# Substitutions in a minibinder against an alpha/beta hydrolase

The target is an alpha/beta hydrolase from Gammaproteobacteria.

Target sequence: MTRYLILPGWQGSGPEHWQTHWQRRLPDARRVEQDDWQRPDPQRWVAALDAAIAQANAPVVLIAHSLGCVTVARWAASAPVARRQRVLAALLVAPADVERPGCPVELVGFAPLPRQPLPFPSRVVTSDNDHAISLPRAEALAQAWGSELDVLPGAGHINTRSGHRQWEEGLLHLAKLGSSQGLRVA

Starting binder sequence: MNVIDILIFFAAFNPEDRKELQKIAKEYFTEEEFEEIFKKYLKKTGGKSPNYEIFKEIVMEELEKKKK

Structure prediction before any mutation:
Amino acid sequence: MTRYLILPGWQGSGPEHWQTHWQRRLPDARRVEQDDWQRPDPQRWVAALDAAIAQANAPVVLIAHSLGCVTVARWAASAPVARRQRVLAALLVAPADVERPGCPVELVGFAPLPRQPLPFPSRVVTSDNDHAISLPRAEALAQAWGSELDVLPGAGHINTRSGHRQWEEGLLHLAKLGSSQGLRVA
Amino acid sequence: MNVIDILIFFAAFNPEDRKELQKIAKEYFTEEEFEEIFKKYLKKTGGKSPNYEIFKEIVMEELEKKKK
């Protein structure tokens, strides 16, 4: 049985966020809890992800948003091989460019963005008008991470404010990740 | 879960409805065909909330086309 791990970004994902709706609907989905959603610490955020992966008694699929995507990349860059092998795939939605001009002071500690390939299949879903990242930067990250890339026109930051609440369309992106990798979930 | 399972699981909460649709979908449709069915469903509902009755309607319409 595959477990889904939901990784929200800065300030968490509220009750109307697509990650919250997906957590309620997907089988065996759990949220990676952080001790401070308002003042994220890169080392603590990576440690929380690592602990959640270690505690799962089954292989995991990661579903990350924004700063959560950066957390996945940072975790993958430092995790032991045995731990990285517990991740089947990752869906990385609206990754945040923590190196961008004007990045909030709360997020700059997550720089530099890792640029090495992720050691598992991955798919980046980005918007062409996200204030958190330019499209060329998102394309560069996806290439560096070895991720497939989907570009959504006019989707903003792909959050509650941009209208991504149930976000049933997003399941097509998750499905493409599963199909190309032959993933199984009980 | 494969593509078909993920898409059905999200649209249908009732386990017996899921089981019925999964059997039909896997017997009669490729993953690519079922993705197109899901896209038709999204256009009809606007993607705002799950609607099992609309999803089932579209699946059954496409099944009828397959049986020709």

All structures and binding outcomes described here are computed predictions, not measurements.

## Design 1: V3L

V3L, in the binder's first helix, leaves predicted affinity about level with that of the starting design. V3 rests against target residues A175 and S179, and the longer leucine keeps only the contact with A175. The extra carbon seems to find nothing useful to do. The starting design remains the template, meaning the best design so far, on which the next substitution is made.

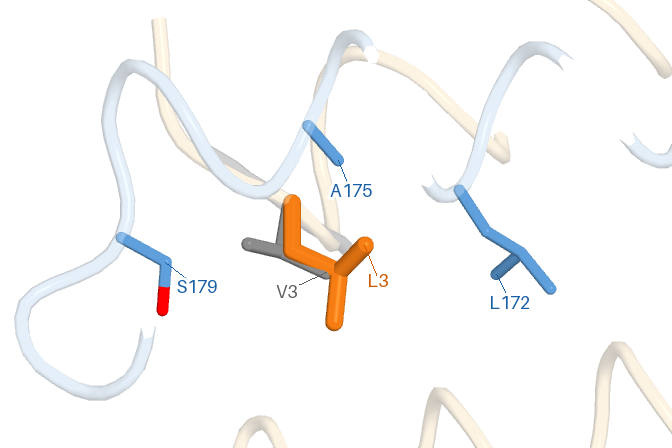
V3L near target L172, A175 and S179, with the old side chain in gray, the new one in orange and target residues in blue. The close-ups each come from a single predicted structure, whose polar contacts are dashed; only those that persist from model to model count as bonds in the text.

## Design 2: F38L

With F38L, in the binder's third helix, predicted affinity falls. In the template, the F38 ring lies against E168 and L172 on a target helix. With leucine, the binder cannot be placed reliably, so its new contacts are unknown. Leucine is still hydrophobic, which suggests that the size or flat face of the ring matters here. The template keeps F38.

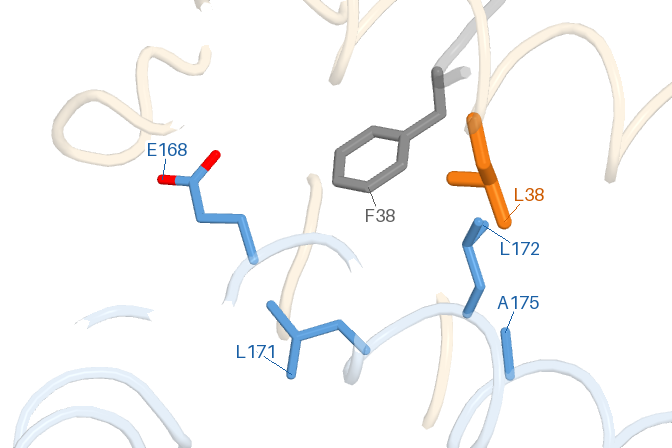
F38L beside target E168, L171, L172 and A175.

## Design 3: F10Y

Predicted affinity rises with F10Y, in the binder's first helix. F10 sits among target W22, R25, E168 and L171, bridging two helices, and makes a backbone hydrogen bond with R25. Tyrosine preserves all of this and adds a hydrogen bond to target Q166. The likely benefit is that the ring keeps its packing while the hydroxyl reaches a polar neighbor. This design becomes the template.

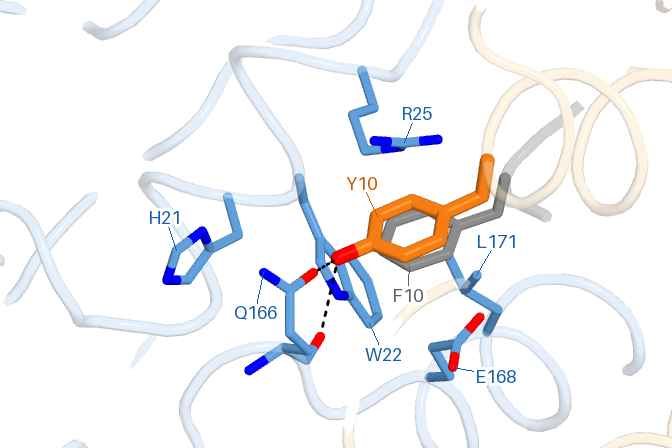
F10Y among target H21, W22, R25, Q166, E168 and L171.

## Design 4: F9R

F9R, at the neighboring position of the same binder helix, lowers predicted affinity. Both phenylalanine and arginine touch P27 in a target loop, so a change of partner does not explain the result. Aromatic rings often stack well against proline, and a flexible, charged side chain is probably a poorer match for that surface. F9 stays in the template.

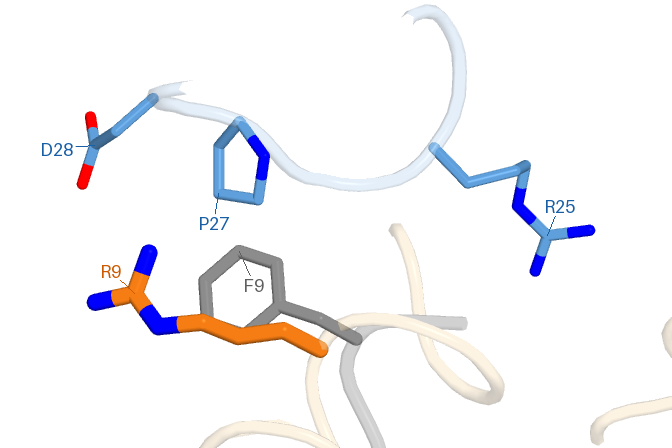
F9R next to target R25, P27 and D28.

## Design 5: Y10M

Predicted affinity falls sharply with Y10M. The template's tyrosine contacts target W22, R25, E168 and L171 and hydrogen-bonds to Q166, whereas the methionine design has no dependable bound arrangement. Methionine offers neither a rigid ring nor a hydroxyl. Since phenylalanine also supports a well-defined interface here, the missing ring is the more plausible cause of so large a fall. Y10 is retained.

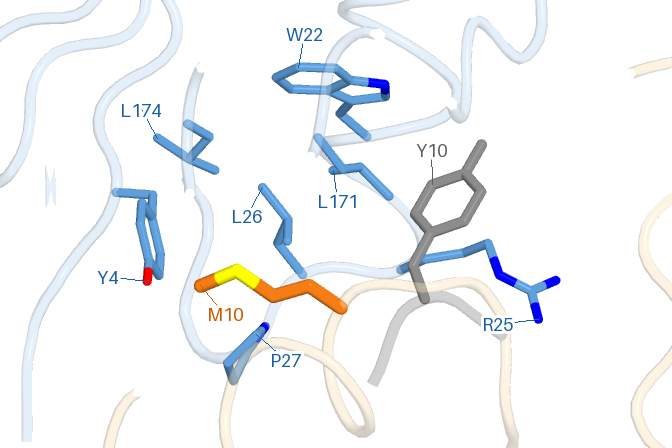
Y10M laid onto the template's pose, with target residues including W22, R25, L26 and L171.

## Design 6: I6F

I6F, in the binder's first helix, brings a large fall in predicted affinity. In the template, I6 makes a hydrophobic contact with target L174. With phenylalanine, the binder's position on the target becomes uncertain. A rigid ring may be too bulky for a space that suits an aliphatic side chain, although an uncertain structure cannot establish a clash. The substitution is not carried forward.

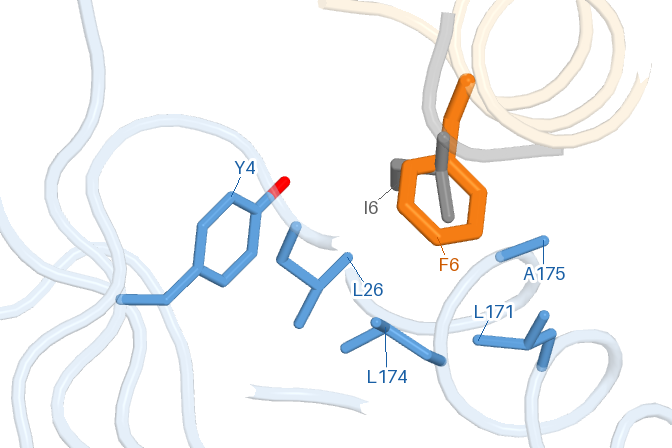
I6F with target Y4, L26, L171, L174 and A175.

## Design 7: Y10K

Under Y10K, predicted affinity falls. Lysine still lies along target R25, but it gives up the tyrosine's contacts with W22, E168 and L171, along with the hydrogen bonds to R25 and Q166. Elsewhere, binder F9 gains a contact with target R25 while binder P50 loses its own.

As with methionine, a flexible chain appears unable to fill the space that a ring occupies. The contacts do not reveal why lysine costs less than methionine. The template is unchanged.

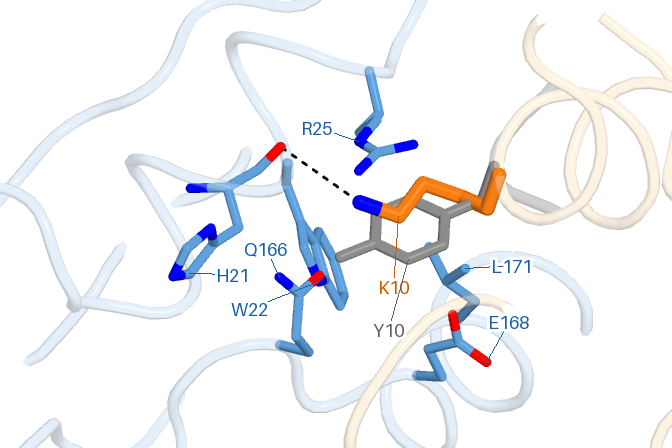
Y10K among target H21, W22, R25, Q166, E168 and L171.

## Design 8: P50S

P50S, in a binder loop, reduces predicted affinity. Proline nestles against target R25, Q166 and E168, while serine makes no lasting contact with the target. The effect also spreads: binder L7 leaves target L171, and binder Y41 loses both its packing and its hydrogen bond with target E168. Proline restricts backbone motion, so it may hold the loop in a shape that helps seat other parts of the binder. The template keeps P50.

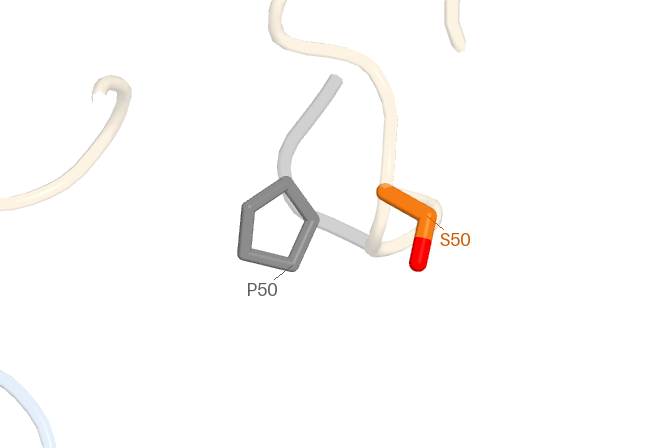
P50S with the old binder laid onto the new pose, where no target residue is near enough to be drawn.

## Design 9: L42E

Predicted affinity drops steeply with L42E, in the binder's third helix. L42 lies against target E168 and E169, and no trustworthy complex emerges once it is replaced. Leucine can cover the nonpolar stems of those glutamates without any charge penalty. Another glutamate would put negative charge beside an already acidic patch, making repulsion a reasonable explanation. L42 stays.

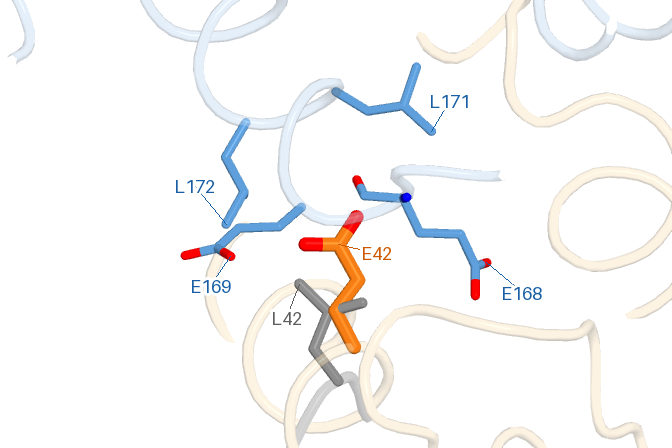
L42E laid onto the template's pose, beside target E168, E169, L171 and L172.

## Design 10: Y41N

With Y41N, also in the binder's third helix, predicted affinity falls. Y41 both leans on target E168 and hydrogen-bonds to it. Asparagine only grazes that residue, and binder L7 loses its contact with target L171. Although asparagine can donate a hydrogen bond, it is probably too short to deliver one from this position. The template retains Y41.

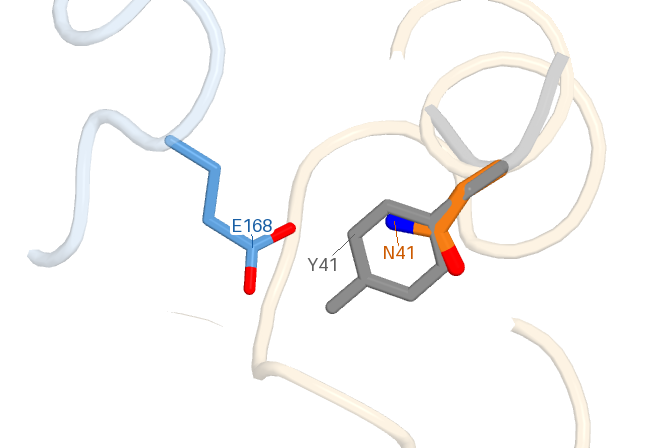
Y41N and target E168.

## Design 11: E35D

E35D, earlier in the same binder helix, causes a large fall in predicted affinity. E35 only brushes target L172, A175 and S179, yet the aspartate design cannot be positioned with confidence. Such faint contacts do not account for the outcome. Aspartate keeps the charge but is shorter and less favorable in helices, so an effect on the binder's own structure is possible. E35 is kept.

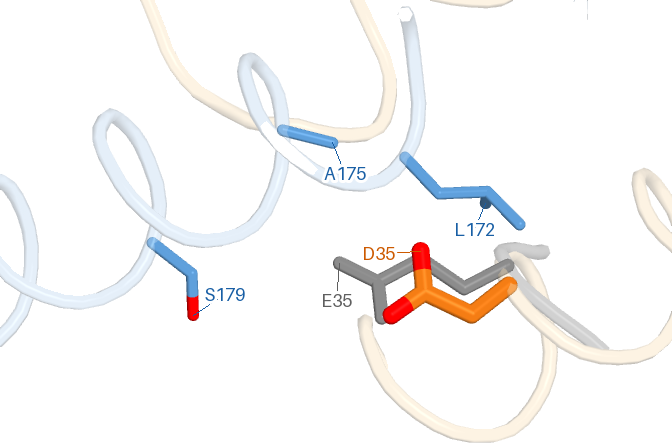
E35D near target L172, A175 and S179.

## Design 12: A11F

A11F, in the binder's first helix, raises predicted affinity. The small alanine hardly reaches target R25, whereas phenylalanine settles against target E168. Its binder neighbors adjust: Y10 and Y41 both stop packing against E168, and Y10 loses its hydrogen bond to target Q166.

The new ring appears to fill underused space well enough to outweigh these losses. Notice that the hydrogen bond gained with F10Y can disappear in a design that fares better overall. The template now carries F10Y+A11F.

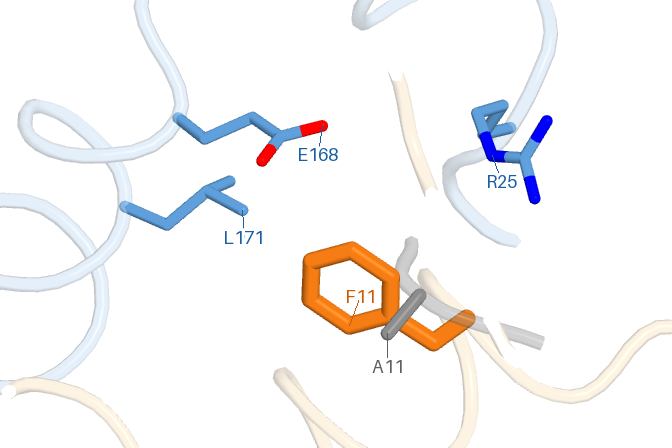
A11F beside target R25, E168 and L171.

## Design 13: G47K

Predicted affinity falls with G47K, in a binder loop. Glycine makes only glancing contact with target Q166, W167 and E168. Lysine skims Q166 alone, and binder F38 loses a contact with target L171 that is present in the current template. A positive charge near target E168 might look attractive, but no salt bridge appears. The loop may instead need a backbone shape that glycine adopts more easily. G47 remains.

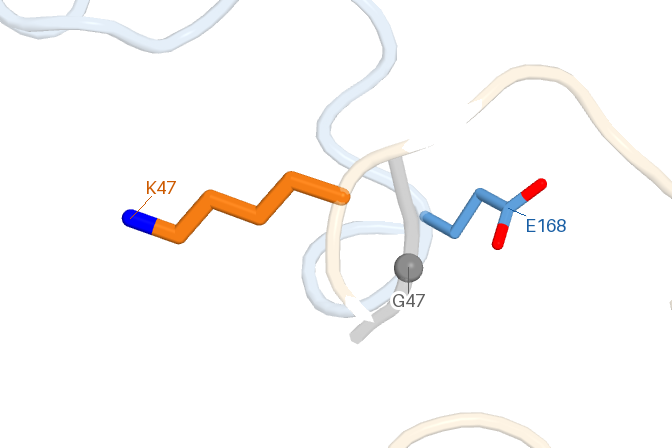
G47K and target E168.

## Design 14: V3I

V3I makes little difference to predicted affinity. Isoleucine touches target A175 just as valine does, and binder Y10 regains its contact with target E168 without evident benefit. Together with V3L, this suggests that binder position 3 accepts several branched hydrophobic side chains and gains nothing from a slightly larger one. The template keeps V3.

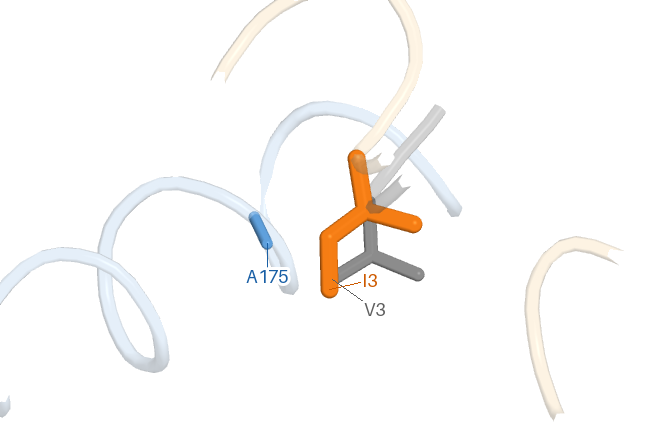
V3I next to target A175.

## Design 15: I6L

With I6L, predicted affinity rises. Leucine maintains the isoleucine's contact with target L174 and also reaches Y4 on a target strand. The two side chains are the same size, but leucine branches farther from the backbone, which probably puts its methyl groups where they fit better. Given the steep fall with phenylalanine, this site seems to reward a particular aliphatic shape more than added bulk. I6L joins the template.

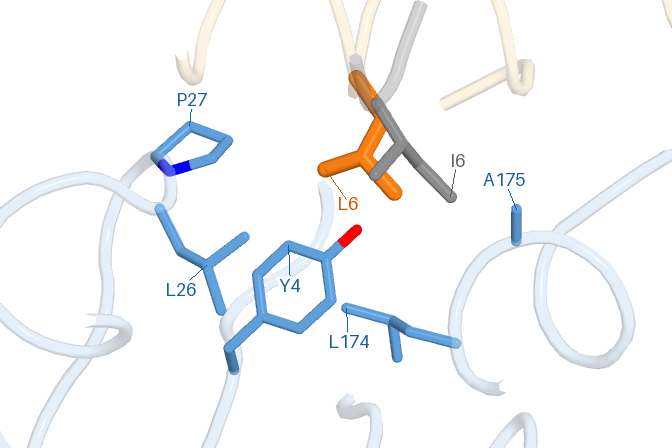
I6L among target Y4, L26, P27, L174 and A175.

## Design 16: S49G

Predicted affinity holds roughly steady with S49G, in a binder loop. Serine is only marginally in touch with target Q166 and E168, while glycine forms a backbone hydrogen bond with E168. Meanwhile, binder P50 loses its packing against Q166 and E168, and binder L42 parts from target L172. The gain and the losses plausibly cancel, and the template keeps S49.

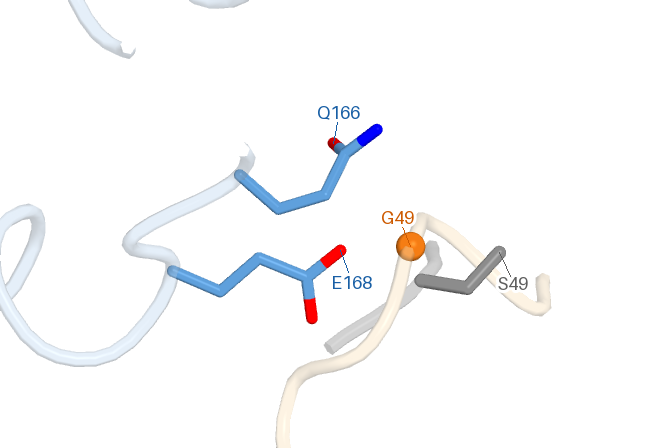
S49G near target Q166 and E168.

## The final design: I6L+F10Y+A11F

The best design overall carries I6L+F10Y+A11F, all in the binder's first helix. Its predicted affinity is far above that of the starting design, and its interface is modelled with confidence.

Final binder sequence: MNVIDLLIFYFAFNPEDRKELQKIAKEYFTEEEFEEIFKKYLKKTGGKSPNYEIFKEIVMEELEKKKK

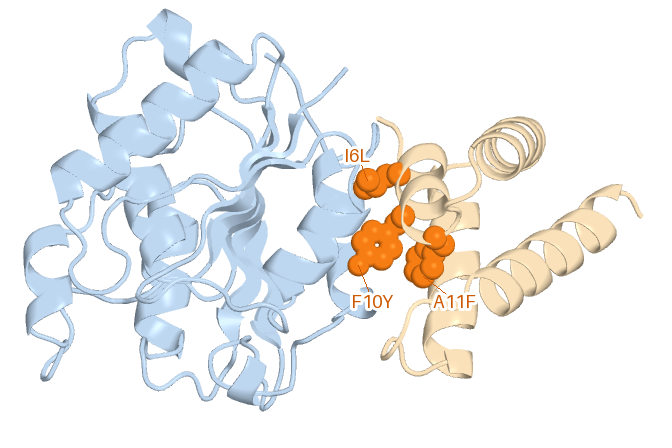
The whole final complex, with the target in pale blue, the binder in pale orange and the side chains of I6L+F10Y+A11F as orange spheres.

## What this target wants from a binder

The predictions favor a first helix that presents aromatic and aliphatic side chains in specific places. Binder position 10 calls for a ring, with tyrosine the best of those tried, lying against target W22, R25, L26 and L171. On either side, binder F9 covers target L26 and P27, and binder F11 covers target E168 and L171. Leucine is preferred at binder position 6, where it spans target Y4 and L174, while binder L7 meets target L171. Position 3 is more permissive, with valine, leucine or isoleucine serving about equally against target A175.

In the binder's third helix, the predictions favor aromatic F38 against target L171 and L172, the long hydrogen-bond donor Y41 directed at target E168, and uncharged, hydrophobic L42 across target E168, E169 and L172. They also favor keeping binder E35, along with G47 and P50 in the following loop, possibly because these residues support the binder's shape.

The changes to avoid, by these predictions, are replacing interface rings with smaller or more flexible side chains, putting phenylalanine at binder position 6, and bringing negative charge up to target E168 and E169. Even a conservative substitution at a residue that scarcely meets the target, such as E35D, can cost a great deal of predicted affinity.